The target is Phosphomevalonate dehydratase small subunit-like domain-containing protein.

Target sequence: MKSFKCHKISDGRSEGPAIISTDDVMFYLIDPKTGVVIEEGHSLEHKSISGKIMIFPSGKGSSVVQADGLFQLMKENSQPKGMIVEHPETVLVTSAILFEIPMVSQVEPEFYQTVKEGDTVIIDADHETVTIMD

Starting nanobody, numbered sequentially along the chain: QVQLQESGGGSVQAGGSLRLSCVASGSISDFYEIDWYRQAPGKQRELVAGILSDGTIFYGDFVKGRFTISRDNAKNTVYLQMDSLKPEDTAVYYCAAFPTYSSTADDAYWGHGTQVTVSS

Backbone model:
């Protein structure tokens, strides 16, 4: 078990398996029925983000498509359980807060060197910590 | 100010094809996102297709492979190829250009629209 400092963006605590993207994420290109990424050529293509702690560089797309994309995931309960973002942007931040998805940024660099896909990760945004469970 | 002009609309029979063009007065490479929207009488405006500056393409659910968005930066034009048209595709089609990733619909530049009518 190892904990890292971070910066709170959206309140709350969540725990789940890590899924790690090297590409920016457009929620509109995630199938809301399954949570599976359908964006061609994306590092997460064919993988489900449903119920996971999503670790990714940033969001992409205008507020029109990103907000609608995340909303459709919420309606189907396929949204990520929490988000860890390297480069937060206004649309992503506003959407996470609006939909009450726990979200943090500025996690200590060692976190990114330590975390592996499938690890159990705990976001505690209220105490500004991220924990990797063994 | 950037001005957008749609063209290529018209009347076709169901199963037919149309190609819409959206020409910008400035460089389309300066925009973060360029989309096509449509609005039928009495309905809310809905997304048809879009293309981001990084080349990411996306479509509204109703499209189901029937439409294709593309762009030609040299001609400052974004295209919407519409195949297998249905009567429910009847609408005014608008292009919209979003200057930045944080742009809303109110911040976007909109064309005047082009009418598409599909008869059964």
């Amino acid at each position: 078990m190892k904990s890292f400092k971070c910066h709170k963006i959206s309140d709350g605590r969540s725990e789940g398996p890590a899924i790690i993207s090297t590409d920016d994420v457009m929620f509109y290109l995630i199938d809301p029925k399954t949570g599976v990424v359908i964006e061609e050529g994306h590092s997460l293509e064919h993988k489900s983000i449903s119920g996971k702690i999503m670790i990714f560089p940033s969001g992409k797309g205008s507020s029109v498509v990103q907000a609608d994309g995340l909303f459709q995931l919420m309606k189907e309960n396929s949204q990520p359980k929490g988000m860890i973002v390297e480069h937060p942007e206004t649309v992503l931040v506003t959407s996470a807060i609006l939909f009450e998805i726990p979200m943090v940024s500025q996690v200590e660099p060692e976190f990114y060197q330590t975390v592996k896909e499938g690890d159990t990760v705990i976001i505690d945004a209220d105490h500004e910590t991220v924990t990797i469970m063994d | 100010q950037v001005q957008l002009q749609e063209s290529g609309g018209g009347s076709v029979q169901a199963g037919g094809s149309l190609r819409l063009s959206c020409v910008a007065s400035g460089s389309i490479s300066d925009f973060y996102e360029i989309d096509w929207y449509r609005q039928a009488p009495g309905k809310q405006r809905e997304l048809v297709a879009g293309i981001l500056s990084d080349g990411t393409i996306f479509y509204g659910d109703f499209v189901k492979g029937r439409f294709t968005i593309s762009r030609d930066n040299a001609k400052n034009t974004v295209y919407l190829q519409m195949d297998s048209l249905k009567p429910e595709d009847t609408a005014v089609y608008y292009c919209a250009a979003f200057p930045t990733y944080s742009s809303t619909a109110d911040d976007a530049y909109w064309g005047h629209g082009t009418q598409v009518t599909v008869s059964s």

All structures here are predicted, and all effects on binding are computed from them rather than measured.

Does I57K, at a CDR2 position that only grazes target L29, make this nanobody a better binder? No, it is predicted to be no different. Lysine grazes L29 too, so the position probably contributes little. Binder Y37 loses its contact with target V64 at no evident cost, and the starting design remains the parent sequence.

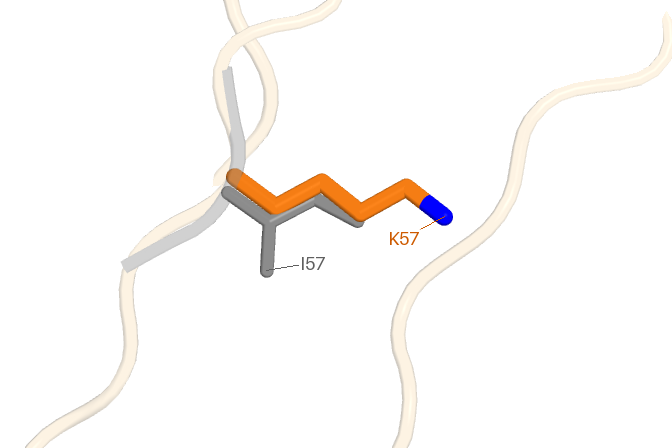
Binder edit I57K, old side chain gray and new orange, with no target residue (blue in other close-ups) near enough to draw. Dashes in these pictures mark polar contacts in a single prediction; only those that persist from model to model count as bonds in the text.

Would T56F, replacing a CDR2 threonine that hydrogen-bonds to target K60, be preferred for engaging the target? No, the parent sequence is predicted to bind better. The ring lies against target M26, L29, E39 and K60, but the hydrogen bond is gone, as is the salt bridge from binder D54 to K60. Binder L52 and F58 also lose target M26 and Y28, respectively. The added bulk apparently cannot repay what it disrupts.

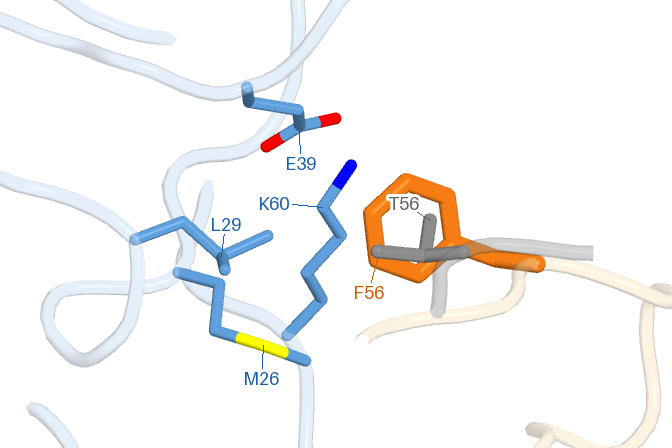
T56F with target M26, L29, E39 and K60.

If T56N puts a polar amide in place of that threonine beside target K60, is binding expected to be tighter or looser? Far looser, unfortunately. Asparagine finds no lasting contact, binder D54 loses its salt bridge, and binder L52 comes away from target K60 and G61. Polarity alone seems insufficient: threonine's short, branched shape may be what positions a hydrogen-bonding group at the lysine.

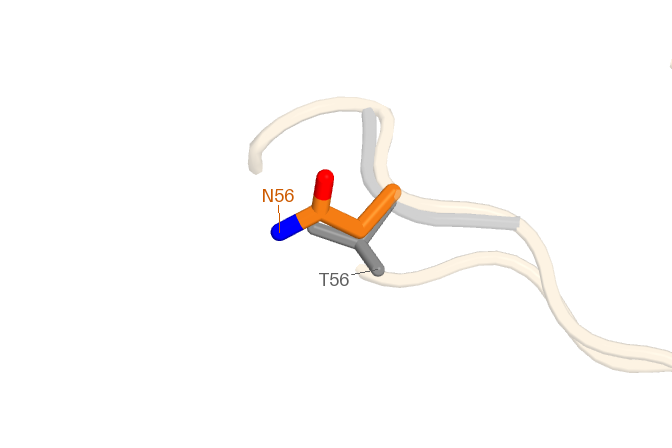
T56N, with the old binder overlaid on the new pose and no target residue close enough to draw.

Binder E33, in CDR1, rests against target S62 and hydrogen-bonds to its side chain and backbone. Is the E33N variant predicted to bind more strongly? No, it appears comparable, and the edit is not kept. Asparagine only brushes S62, and binder Y37, L52 and F98 lose target V64, M26 and S62, respectively. However, binder Y101 gains contact with target V91 and a backbone-to-backbone hydrogen bond with target S63, which may offset the losses.

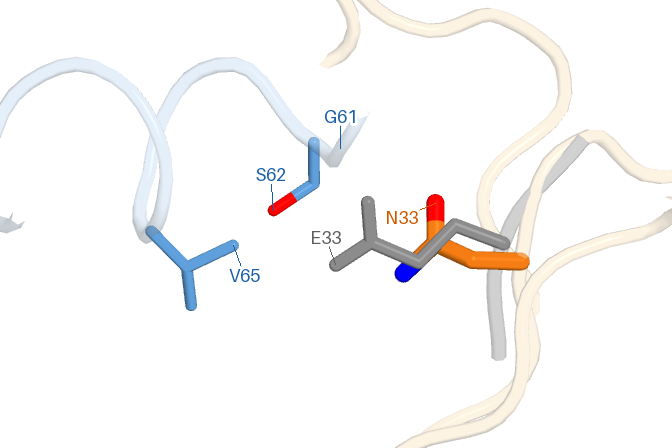
E33N with target G61, S62 and V65.

Is complex formation favoured or disfavoured by L52F, at a CDR2 leucine nestled against target M26, K60 and G61? Strongly disfavoured, in the prediction. The variant cannot be placed reliably on the target, so its contacts are unknown. A rigid aromatic ring may simply not fit where leucine meets these loops.

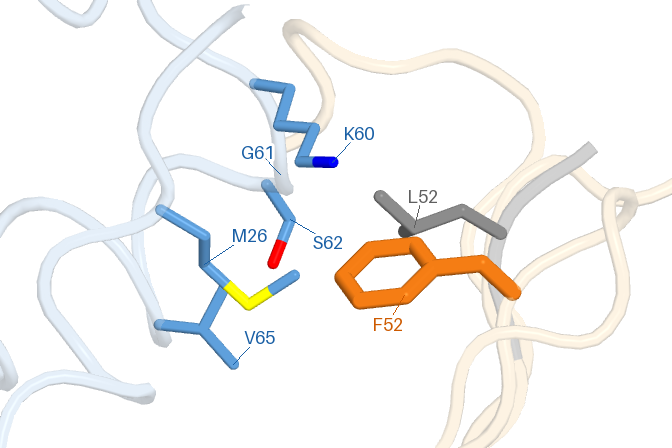
L52F with target M26, K60, G61, S62 and V65.

Does L52R, putting a charge at the same spot by target M26, K60 and G61, make a better binder? No, a far worse one is predicted, again without a dependable binding arrangement. Arginine could repel K60, but since phenylalanine also fails, the simpler inference is that this spot needs a compact hydrophobic side chain.

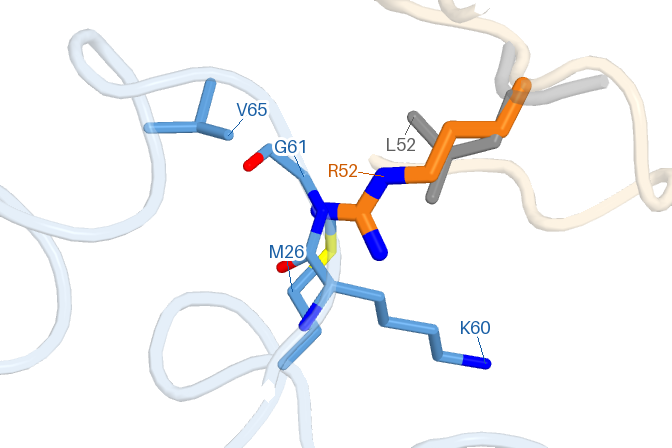
L52R laid onto the earlier design's pose, with target M26, K60, G61 and V65.

Binder F58, in CDR2, covers target M26, Y28, L29 and V65. Would the F58L variant be preferred over the parent sequence? No, the parent sequence is computed to bind far better. Leucine reaches the same residues, and the only contact lost is between binder L52 and target G61, which hardly explains so large a drop. Perhaps the broad ring fills this hydrophobic patch more completely.

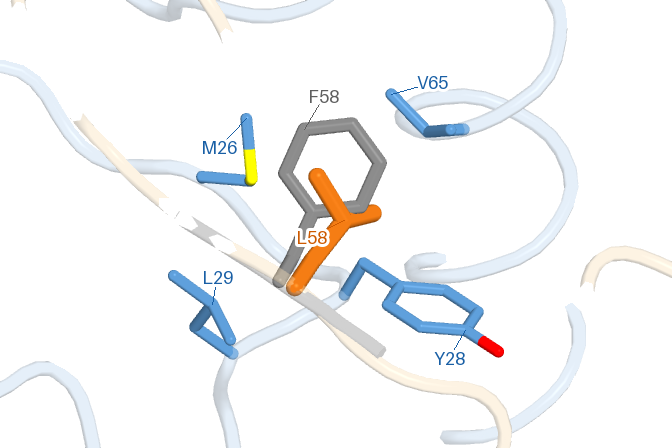
F58L with target M26, Y28, L29 and V65.

Does F98W, enlarging a CDR3 ring that touches target S62 and V64, tighten or loosen the modelled binding? It tightens it, and F98W joins the parent sequence. Tryptophan stays against S62 but no longer touches V64, so the contacts do not account for the gain. Its wider ring may sit more snugly against the target loop or help support CDR3.

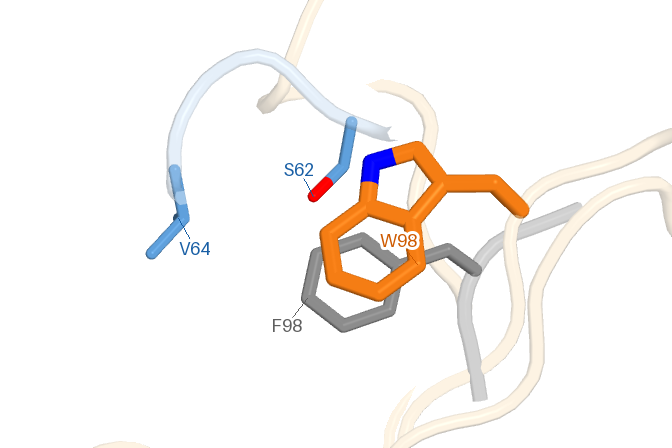
F98W with target S62 and V64.

Binder Y32, in CDR1, leans on target G61, while T104, in CDR3, has no persistent contact. Is Y32V+T104G predicted to bind more strongly? Yes, it appears to, and both edits join F98W in the parent sequence. Neither new residue holds on to the target, the nanobody shifts, and binder L52 loses target G61. A smaller side chain and a more flexible loop might allow better seating, but this trial cannot credit either edit alone.

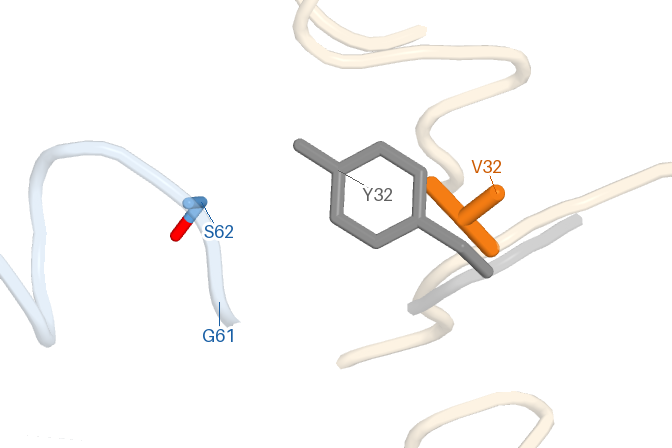
Y32V with target G61 and S62.

In this updated parent sequence, binder I57 still just skims target L29. Is complex formation favoured or disfavoured by I57K here? Neither; it is predicted to be about the same, and isoleucine stays. Lysine also skims L29, while binder L52 regains target G61 to no clear benefit. The position seems peripheral enough to accept a charge in either background.

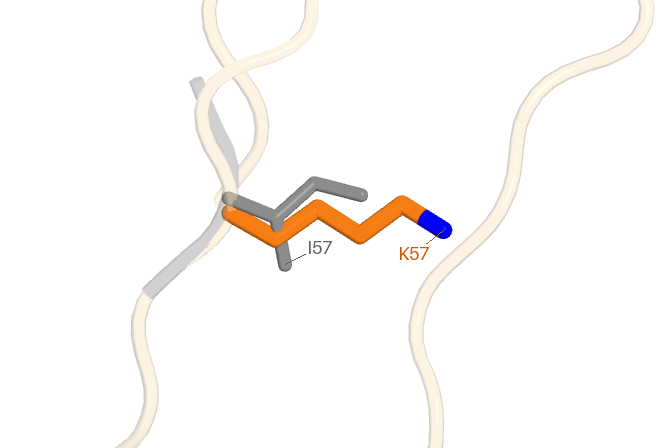
I57K, with no target residue near enough to be shown.

Does T56H, replacing the threonine that now both touches and hydrogen-bonds to target K60, improve the binder? No, predicted binding is worse. Histidine lies against target Y28 instead, while binder F58 gains target V64 and binder A105 gains target S62. As with phenylalanine, new packing seems a poor trade for the hydrogen bond to K60.

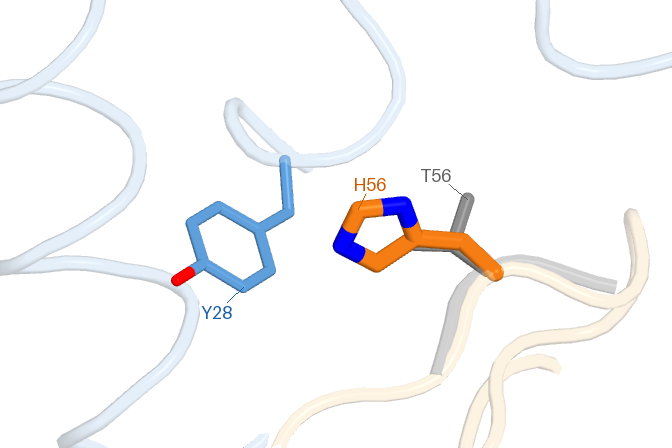
T56H with target Y28, the old binder overlaid on the new pose.

Would I57V, trimming the isoleucine at the fringe of target L29, be preferred over the parent sequence? No; neither is expected to bind better, so the edit is left out. Valine keeps the glancing contact, and binder L52 again recovers target G61. This fits a side chain that does little at the interface.

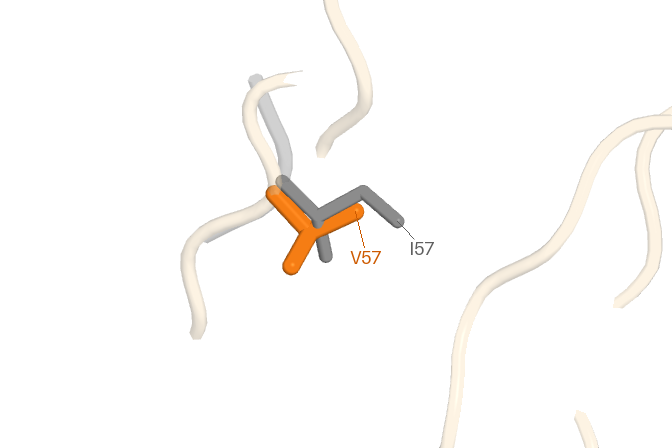
I57V, with no target residue within drawing distance.

With E33S shortening the glutamate that hydrogen-bonds to the side chain and backbone of target S62, is predicted binding tighter or looser? Much looser, and no trustworthy arrangement of the complex emerges. Serine is probably too short to make those bonds. Asparagine was tolerated here, but it is longer, came with gains elsewhere and was tried in an earlier parent sequence, so losing the charge is unlikely to be the whole explanation.

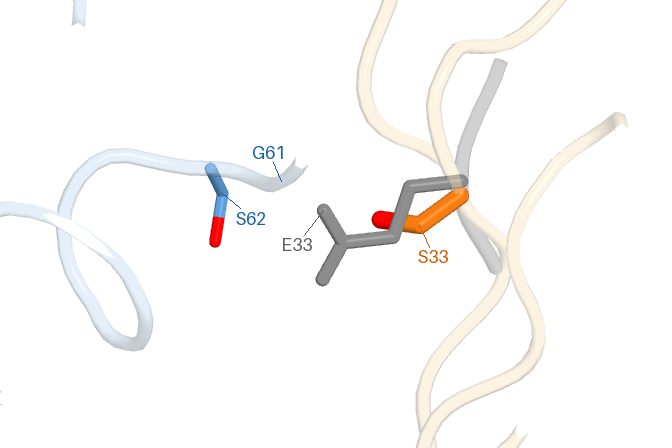
E33S laid onto the earlier design's pose, with target G61 and S62.

Is T56N predicted to strengthen binding in the present parent sequence, where threonine touches and hydrogen-bonds to target K60? No, the variant appears to bind more weakly. The nanobody shifts, and asparagine meets target L29 and E39 and hydrogen-bonds to the backbone of target E40. Binder Y101 gains target K60, but binder E33 loses its packing against target S62, and binder D54 comes near the like-charged target E39. That repulsion may compound the loss of the bond to K60.

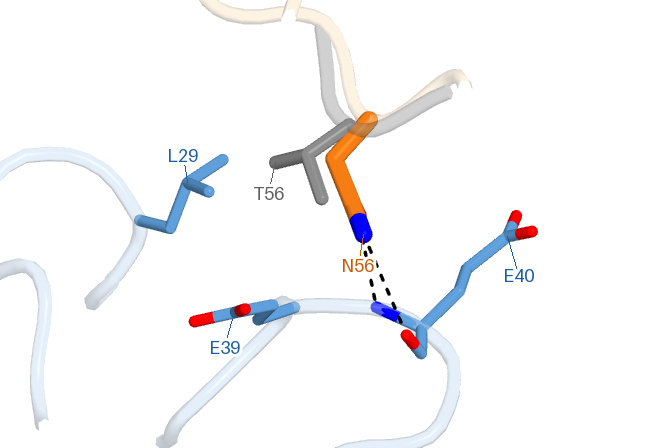
T56N with target L29, E39 and E40, the old binder overlaid on the new pose.

In CDR3, binder W98 rests on target S62, and binder Y101 on target G61, S62 and V91. Is complex formation favoured or disfavoured by W98Y+Y101D? Disfavoured, according to the prediction. The new Y98 touches G61 and S62, D101 makes no stable contact, and the nanobody shifts, bringing its A105 against target E89. Losing the ring at 101 is a plausible cause, though the two edits were not tried separately.

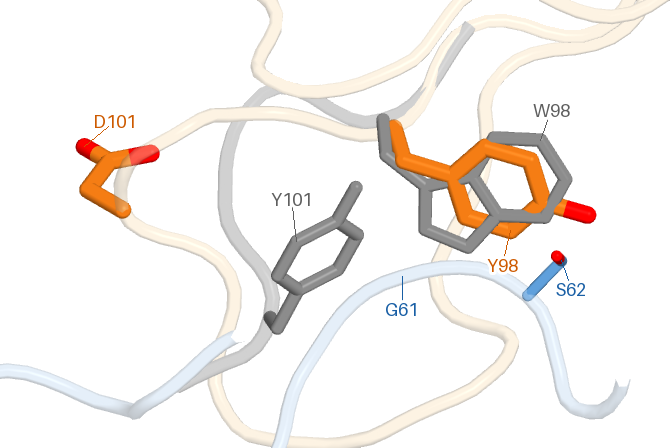
W98Y+Y101D with target G61 and S62, the old binder overlaid on the new pose.

Which design comes out best overall? The one carrying Y32V+F98W+T104G, which has a confidently modelled interface and is predicted to bind better than the starting nanobody.

Its sequence: QVQLQESGGGSVQAGGSLRLSCVASGSISDFVEIDWYRQAPGKQRELVAGILSDGTIFYGDFVKGRFTISRDNAKNTVYLQMDSLKPEDTAVYYCAAWPTYSSGADDAYWGHGTQVTVSS

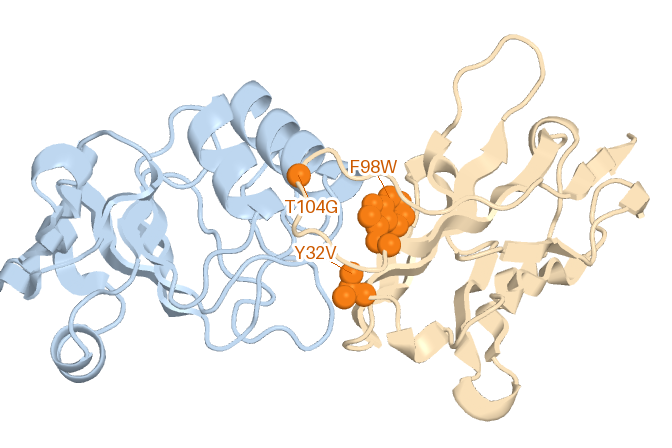
The final complex, target pale blue and binder pale orange, with side chains that differ from the start as orange spheres.

What does this target want from a binder? The predictions favour a closely fitted CDR2: a compact leucine at 52 against target M26 and K60, an aromatic F58 over target M26, Y28, L29 and V65, and an acidic D54 and hydroxyl-bearing T56 holding target K60. Binder L47 and the backbone of binder Y59 add contacts with target Y28. Around target S62, they favour hydrogen bonds from binder E33 and the rings of binder W98 and Y101, with the small V32 and G104 helping as a pair of edits. Binder position 57 accepts isoleucine, valine or lysine alike.

The predictions argue against phenylalanine or arginine at binder position 52, leucine at 58, serine at 33, W98Y+Y101D, and giving up the hydrogen bond of T56, even for a side chain that touches more of the target.